Q: The target is a sugar metabolism transcriptional regulator from Gammaproteobacteria, possibly just one domain of it: MSILMELRNYLAERKRASLKDLATHFDTTDDAMRGMLEKWEQKGKVSRCAQPDCGGCTIGCAAGPGEIYEWVER

The starting antibody Fv, numbered sequentially along each chain, is: VH: EVQLLQSGAELVRPGALVKLSCKASGFIFTELFIHWVKQRPEQGLEWFGWINARSGVTIYDPKFQGKASITADTSSNTAYLQLSSLTSEDTAVYYCAGRYAGSYSNVYWGQGTSVTVSS VL: DVLMTQTPLSLPVSLGDQASISCRSSQSLLFNPSYSDLEWYLQKPGQSPKLLIYKASDRASGVPDRFSGSGSGTDFTLKISRVEAEDLGVYYCFQNLHLPSTFGGGTKLEIK

Predicted complex (target, then binder):
Amino acid sequence: MSILMELRNYLAERKRASLKDLATHFDTTDDAMRGMLEKWEQKGKVSRCAQPDCGGCTIGCAAGPGEIYEWVER
Amino acid sequence: EVQLLQSGAELVRPGALVKLSCKASGFIFTELFIHWVKQRPEQGLEWFGWINARSGVTIYDPKFQGKASITADTSSNTAYLQLSSLTSEDTAVYYCAGRYAGSYSNVYWGQGTSVTVSS
Amino acid sequence: DVLMTQTPLSLPVSLGDQASISCRSSQSLLFNPSYSDLEWYLQKPGQSPKLLIYKASDRASGVPDRFSGSGSGTDFTLKISRVEAEDLGVYYCFQNLHLPSTFGGGTKLEIK
Repeated sequence: MSILMELRNYLAERKRASLKDLATHFDTTDDAMRGMLEKWEQKGKVSRCAQPDCGGCTIGCAAGPGEIYEWVER
Repeated sequence: EVQLLQSGAELVRPGALVKLSCKASGFIFTELFIHWVKQRPEQGLEWFGWINARSGVTIYDPKFQGKASITADTSSNTAYLQLSSLTSEDTAVYYCAGRYAGSYSNVYWGQGTSVTVSS
Repeated sequence: DVLMTQTPLSLPVSLGDQASISCRSSQSLLFNPSYSDLEWYLQKPGQSPKLLIYKASDRASGVPDRFSGSGSGTDFTLKISRVEAEDLGVYYCFQNLHLPSTFGGGTKLEIK
């Protein structure tokens, strides 16, 4: 199974993750991971968190506003 | 009503560089993914990449890495394809095709740009 | 790369015939249990490609119901129940699930 497909399955289960955490988990660069995430955005299954808010966001808030991606149900 | 309008035909020499354009009219450009497709004379279609017009992020078929550079300009609602180090293998019609994120049922094609590489 | 194999390469028909075109992928195109991510395009002479079928079996807007797509996973079929002159051209299958995205080699539908 390709990293692209593993990423889909990982996010479908986890619901949200930061770009940095995903790049670390899959042992790849931030740029490569961003490309794969936006492929899933193209398919309508992943979106970038529209309003990262340290008070309202549970992932990535420790590092300040960053790139957070979330799984789109349905 | 919506239109992807591509730039005119190019006749160029080997080793040259060419930049093709794909102007979007009637779209929300920043919501488009713009794909690029090559068709050599009497041959089939070959996908070689896309750009997310909002972010500028690109994906390439590895076979075209280094040959092709895809960019987008949101101020002019135009995507570009730059081809470098041209050879006769690059003689083809180049199409842009636009899709909104999450859309399966609609694909909008430009009319194609003919590039001819000859000595 | 996912190889997309179309058969036949050329399909001569008489107007009014049924036509059937096959596409086989080297990897599964199942996106989820509900659908496979397979598209069919028609490129008429001198024109850009036009989407006919998406998700293996769903007709794009404005596509006549004489076009039907079927299949799942790795084996797909496009059928045209009664060929009309406007249907002549080259048909391509396309997958946009795996990277890179890939087209089939094409099937030319032409008059006998």

A: All structures and binding outcomes here are computed predictions, not assay results.

Q: The first step is VL F31→Q. This CDR-L1 phenylalanine rests against target W40 and K45, and its backbone hydrogen-bonds to target R8. How does the mutation change affinity?

A: It is predicted to lower it sharply, and no reliable pose emerges. A polar amide is probably a poor substitute for a ring beside tryptophan. The starting sequence remains the working design.

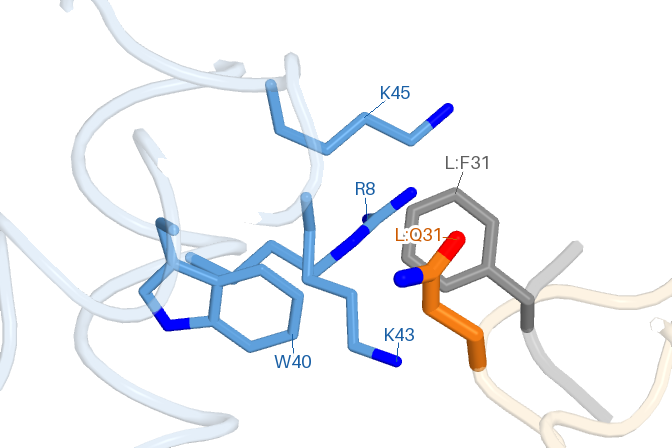
VL F31→Q near target R8, W40, K43 and K45, with the old side chain gray, the new one orange and target residues blue. Here and below, any dashes link polar atoms that lie close in one sampled model; some don't hold up in repeat predictions, and the text doesn't count them.

Q: VL D37, also in CDR-L1, forms a salt bridge with target K43. I need a binder at least as good as the working design. Does VL D37→G clear that bar?

A: No, it is predicted to fall far short, and its placement is uncertain. Glycine removes the charge partner for that lysine and may also loosen the loop.

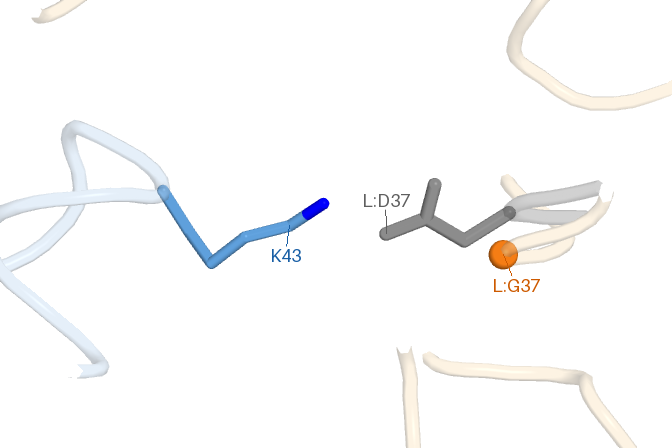
VL D37→G near target K43, laid onto the earlier design's pose.

Q: Next come VH S55→D and VL L97→I. The CDR-H2 serine hydrogen-bonds to target E38, and the CDR-L3 leucine lies against target M5 and W40. Is this variant worse at binding?

A: Yes, far worse in the prediction, with no dependable pose. Aspartate could repel target E38, and isoleucine's branching could fit differently, but their effects cannot be separated.

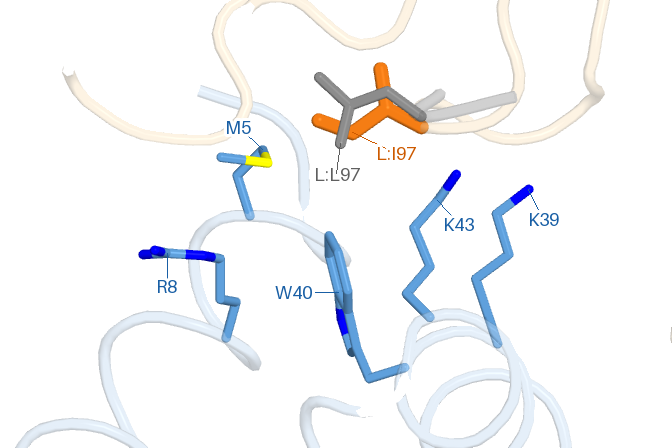
VL L97→I near target M5, R8, K39, W40 and K43.

Q: VL N96, in CDR-L3, hydrogen-bonds through its backbone to target K39 and K43, and through its side chain to K39. Is VL N96→D an upgrade or a downgrade?

A: A predicted upgrade, and it becomes the working design. Aspartate keeps the backbone bond to target K39 and forms salt bridges with both lysines. Adding complementary charge with little change in shape probably helps in this setting.

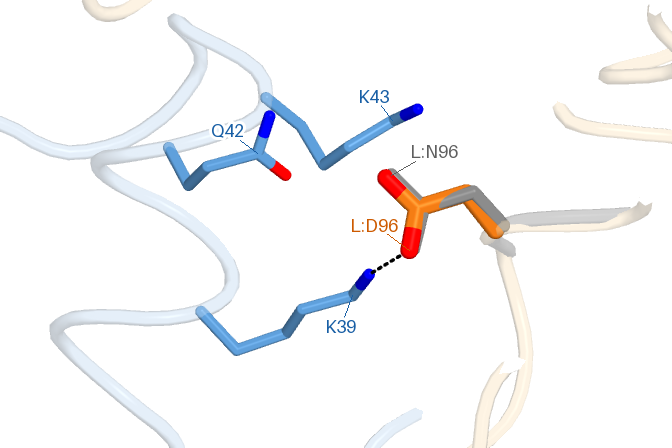
VL N96→D near target K39, Q42 and K43.

Q: Now take VH S55→D and Y100→M with VL D96→E and S101→G. VH S55 bonds to target E38, VH Y100 grazes target Q42, VL D96 bridges target K39 and K43, and VL S101 brushes K39. Do these make the binder stickier?

A: No, it is predicted to be much less sticky, and the complex cannot be modelled with confidence. VH S55→D recurs, so repulsion from target E38 is again a suspect, though never tested alone.

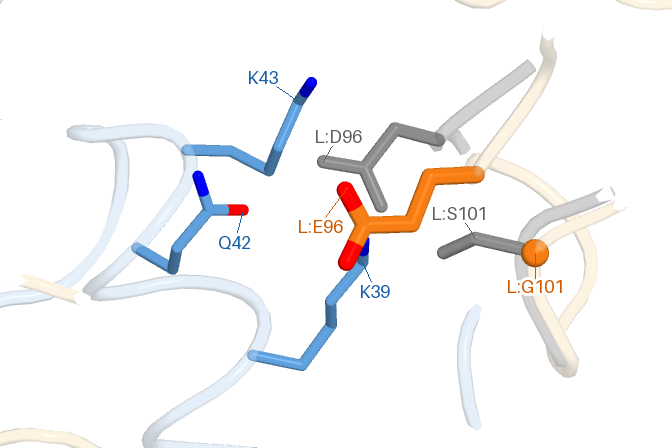
VL D96→E and S101→G near target K39, Q42 and K43, laid onto the earlier design's pose.

Q: VH A101, in CDR-H3, only just reaches target E41 and Q42. Is the binder worse after VH A101→R?

A: Yes, it is expected to bind worse, even though arginine lies along target E41 and forms a salt bridge with it. VL D96 also settles against target K43, but VH R99 now sits near that same lysine. Repulsion between those positive charges may offset the gain here.

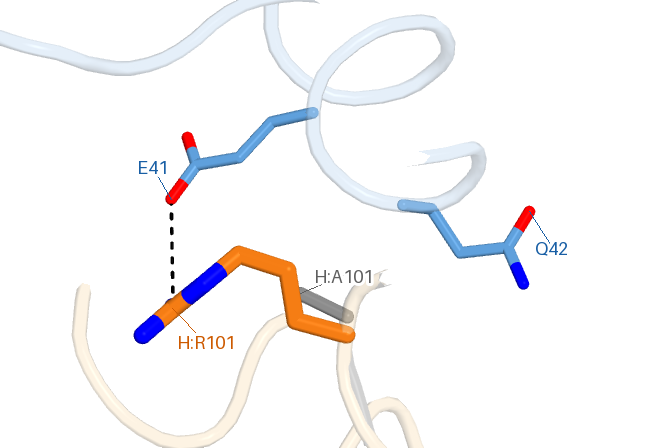
VH A101→R near target E41 and Q42.

Q: Neither VH S103 in CDR-H3 nor VL N32 in CDR-L1 has a steady target contact. How do VH S103→D and VL N32→D together change affinity?

A: They are predicted to raise it, and both enter the working design. VL D32 forms a salt bridge with target K45, while VH D103 still has no lasting contact. Extra negative charge plausibly suits this lysine-rich surface, but neither mutation can take sole credit.

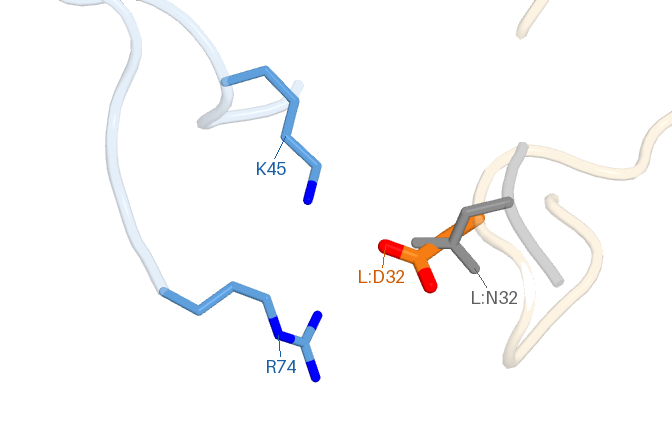
VL N32→D near target K45 and R74.

Q: The next step combines VH A101→K with VL F31→L, D32→N and D96→N. The alanine skims target E41 and Q42, the phenylalanine contacts target R8, W40, K43 and K45, and the aspartates bridge target K45 and the K39/K43 pair, respectively. Does this at least match the working design?

A: No, its predicted binding falls short. VH K101 bridges to target E41, VL N96 hydrogen-bonds to target K39 and Q42, and VL H98 gains contact with target M5. However, both aspartates' salt bridges go, and VL L31 covers less of the target than the ring does. Those losses may outweigh the gains.

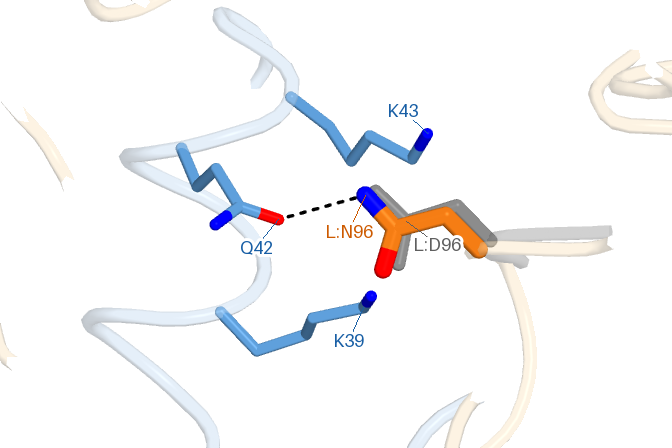
VL D96→N near target K39, Q42 and K43.

Q: Consider VH A101→R with VL D96→N, L97→T and P100→Y. The alanine is at the edge of target E41 and Q42, the aspartate bridges target K39 and K43, the leucine meets target M5 and W40, and the CDR-L3 proline has no steady contact. Is this variant worse at binding?

A: No, it is predicted to be better, and all four carry into the working design. VH R101 bridges to target E41, and VL N96 hydrogen-bonds to target K39, Q42 and K43. VL T97 makes only glancing contacts, and VL Y100 no steady ones.

Their neighbours change too. VH H35 gains a hydrogen bond to target Q42, and VL H98 a backbone bond to target K39. VL L99 trades target L4 and K39 for M36, while VL F31 stops packing against target R8. Since VH A101→R alone hurts and VL D96→N undoes an earlier gain, the benefit seems to depend on context, perhaps a resettled CDR-L3.

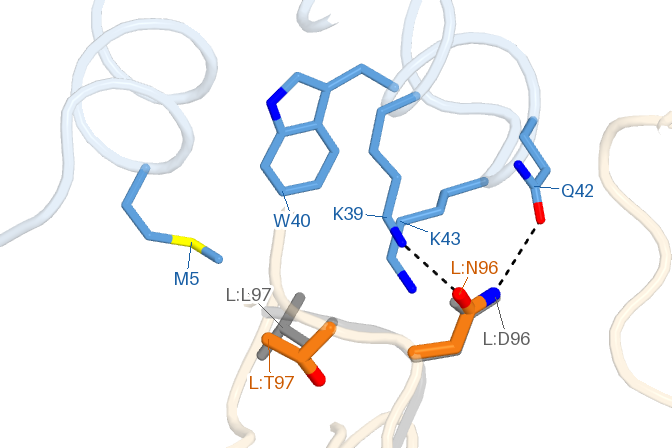
VL D96→N and L97→T near target M5, K39, W40, Q42 and K43.

Q: VL D32 still pairs with target K45. Is VL D32→T an upgrade or a downgrade?

A: Neither; the prediction is a sideways move, so aspartate stays. Threonine only brushes target R8 and K45, and VL F31 loses its contact with K45. The salt bridge seems dispensable in this design.

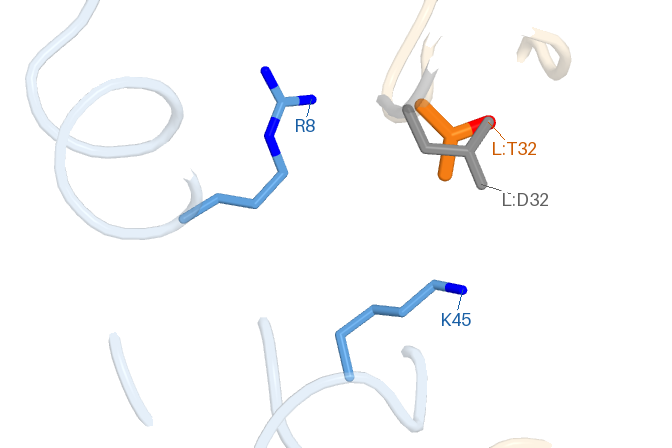
VL D32→T near target R8 and K45.

Q: VH F33, in CDR-H1, presses against target E41 and Q42. Does VH F33→H make the binder stickier?

A: No, less sticky, by prediction. Histidine keeps contact with target Q42 and hydrogen-bonds to target E38, but leaves E41. Despite added packing from VH N52 and R101, the bonds from VH H35 to target Q42 and VH S55 to target E38 disappear. The polar ring may disturb an existing network.

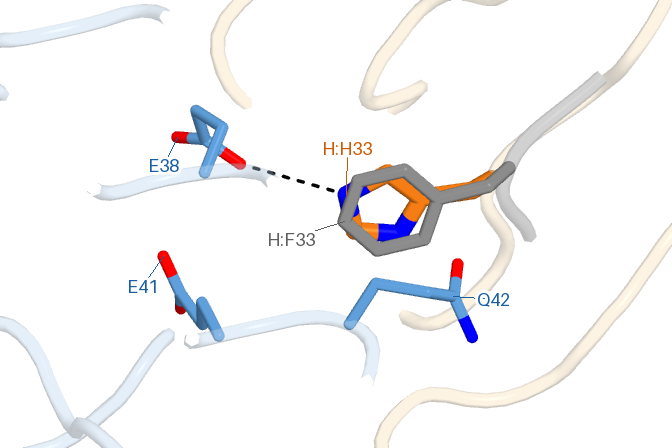
VH F33→H near target E38, E41 and Q42.

Q: Next are VH H35→N and R99→T with VL N96→I and T97→S. The histidine bonds to target Q42, which the arginine grazes. The asparagine bonds to target K39, Q42 and K43, and the threonine lightly touches target L4, M5, K39 and K43. Is the binder worse afterwards?

A: Yes, predicted binding is far worse. VH N35 and T99 merely skim target Q42, VL I96 keeps only its backbone bonds, and VL S97 touches little. VH S55 also loses target E38, and VL F31 loses target R8 and K45. The loss of so many hydrogen bonds is a likely cause.

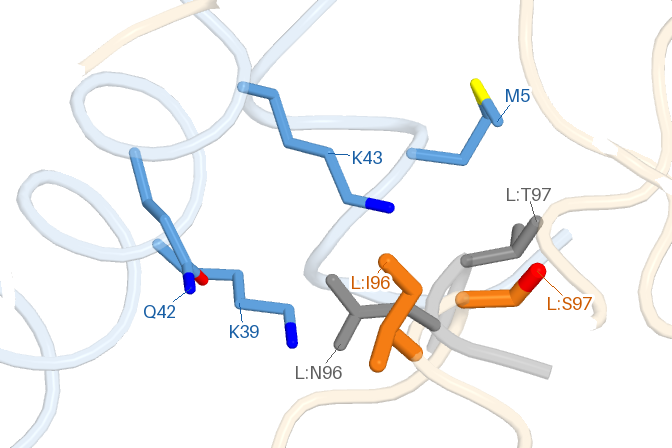
VL N96→I and T97→S near target M5, K39, Q42 and K43.

Q: Back at VL D37, the partner of target K43, how does VL D37→E change affinity?

A: It is predicted to lower it. The salt bridge survives, so the contacts do not explain the drop. Possibly the longer side chain fits less comfortably.

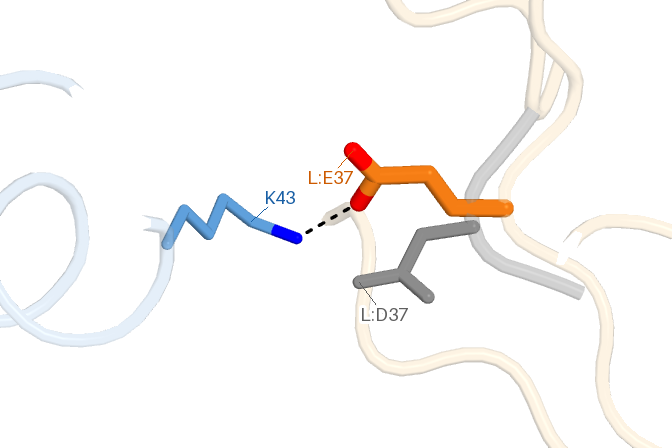
VL D37→E near target K43.

Q: VH R101 lies along target E41 and pairs with its charge. Is VH R101→K at least as good as the working design?

A: Yes, it is predicted to roughly match it, though arginine is retained. Lysine makes the same contacts, suggesting that either long, positive side chain serves.

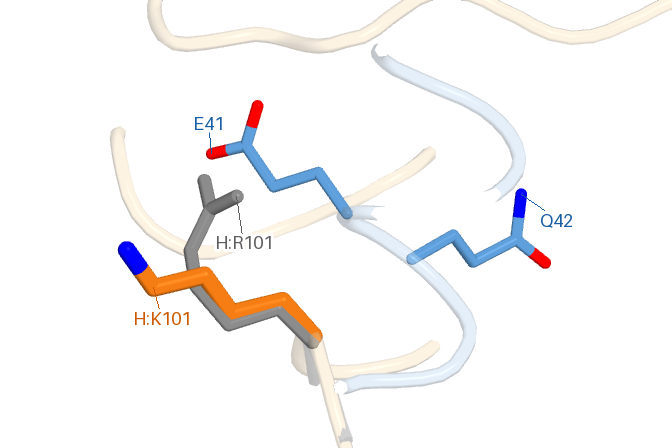
VH R101→K near target E41 and Q42.

Q: Now take VH T58→A with VL F31→E, T97→L and S101→A. VH T58 has no steady contact, VL F31 meets target R8, W40, K43 and K45, VL T97 brushes target L4, M5, K39 and K43, and VL S101 grazes K39. Is this variant worse at binding?

A: Yes, it is modelled as worse. VL E31 bridges to target K43 but loses R8 and K45, which VL D32 and Y35 respectively pick up. VL L97 reaches target W40, and neither alanine makes steady contact. Meanwhile, VH H35, R54 and Y104 lose their bonds to target Q42, E41 and K43. The gains on VL may come at the expense of VH.

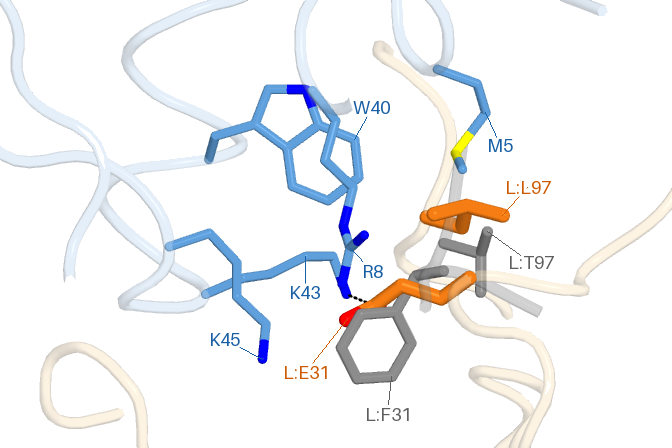
VL F31→E and T97→L near target M5, R8, W40, K43 and K45.

Q: Another step joins VH S55→Y and V57→N with VL F31→R and S101→R. VH S55 bonds to target E38, VH V57 rests on target R34 and E38, VL F31 covers the patch around target W40, and VL S101 skims target K39. Upgrade or downgrade?

A: A large predicted downgrade, without a trustworthy pose. Two arginines facing a lysine-rich surface could be repelled, and tyrosine could crowd CDR-H2, but no single cause is isolated.

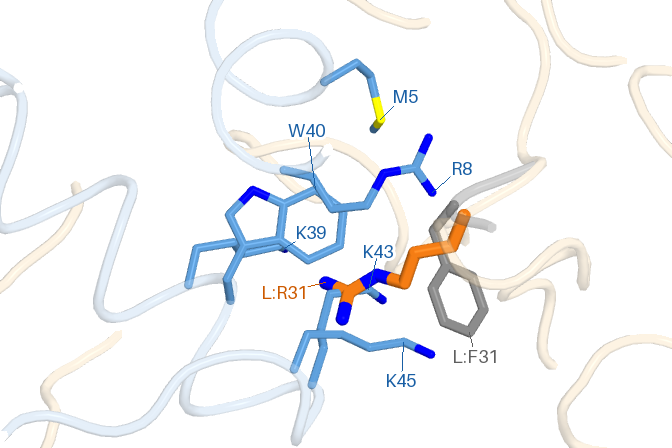
VL F31→R near target M5, R8, K39, W40, K43 and K45, laid onto the earlier design's pose.

Q: What about VH I59→F, R101→K and G102→A with VL L99→M? The isoleucine touches target G35, the arginine bridges target E41, the glycine bonds backbone to backbone with target Q42, and the leucine contacts target M36. Do they make the binder stickier?

A: No, it is predicted to be about equally sticky, and the working design stands. VH K101 and A102 preserve the old contacts, VL M99 adds target L4 and K39, and VH F59 loses target G35. VH W50, VH R54 and VL N96 also each give up an interaction, while VH N52 gains one. The changes may simply cancel.

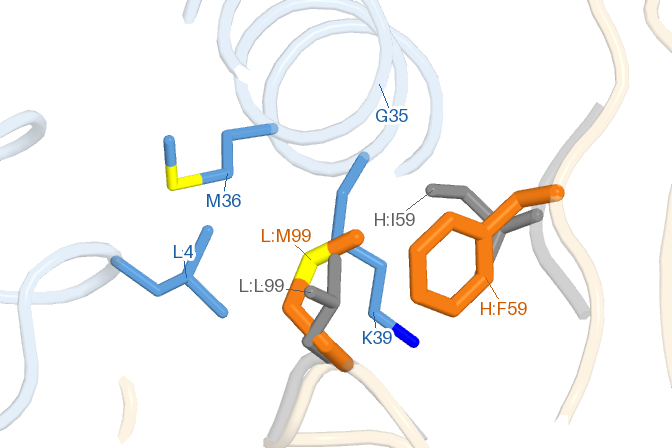
VL L99→M and VH I59→F near target L4, G35, M36 and K39.

Q: Take VH G102→S with VL D37→E, T97→E and H98→I. The glycine and histidine make backbone bonds to target Q42 and K39, respectively, the aspartate bridges target K43, and the threonine lightly touches target L4, M5, K39 and K43. Is the binder worse afterwards?

A: Yes, far worse by prediction, and no convincing pose is found. VL D37→E is unfavorable alone, and VL E97 may put a charge beside hydrophobic residues, but each mutation's share is unknown.

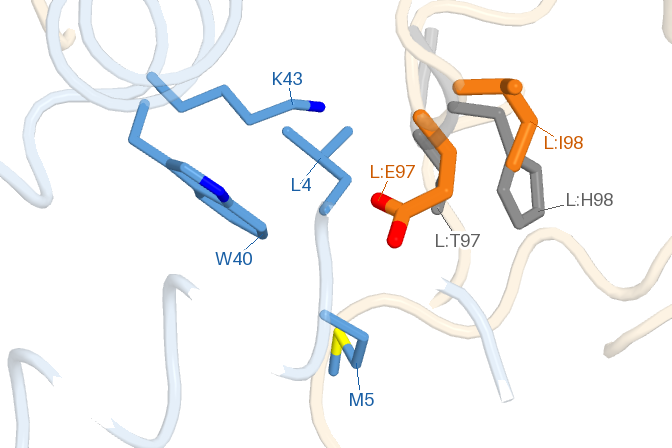
VL T97→E and H98→I near target L4, M5, W40 and K43.

Q: Which design is best overall?

A: The one from step nine, carrying VH A101→R and S103→D with VL N32→D, L97→T and P100→Y. VL N96 is back to its starting identity. It has a confidently modelled interface and is predicted to bind far better than the start: VH: EVQLLQSGAELVRPGALVKLSCKASGFIFTELFIHWVKQRPEQGLEWFGWINARSGVTIYDPKFQGKASITADTSSNTAYLQLSSLTSEDTAVYYCAGRYRGDYSNVYWGQGTSVTVSS VL: DVLMTQTPLSLPVSLGDQASISCRSSQSLLFDPSYSDLEWYLQKPGQSPKLLIYKASDRASGVPDRFSGSGSGTDFTLKISRVEAEDLGVYYCFQNTHLYSTFGGGTKLEIK

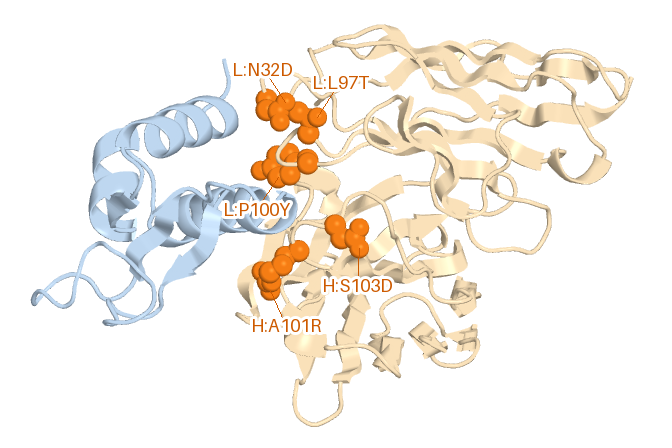
The final complex, with the target pale blue, the binder pale orange and side chains that differ from the start as orange spheres.

Q: What does this target want from a binder?

A: The predictions favor a binder centred on the helical stretch from target E38 to K43. On VL, they favor a phenylalanine ring at 31 against target W40 and a short acid at 37 for target K43. VL 96 suits asparagine or aspartate beside target K39, depending on its surroundings, while VL 32 tolerates losing its charge.

On VH, they favor phenylalanine at 33 over target E41 and Q42, with hydrogen bonds from VH N52 and S55 to target E38 and from VH H35 and the G102 backbone to target Q42. VH R54 pairs with target E41, as does arginine or lysine at VH 101, though arginine there appears in an improved design only alongside other mutations.

They disfavor polar replacements for those two phenylalanines, and removing or lengthening the acid at VL 37. Less certainly, they warn against acids beside target E38 and arginines facing the target's lysines. A new salt bridge does not ensure better predicted binding, so judge it together with what happens to the contacts around it.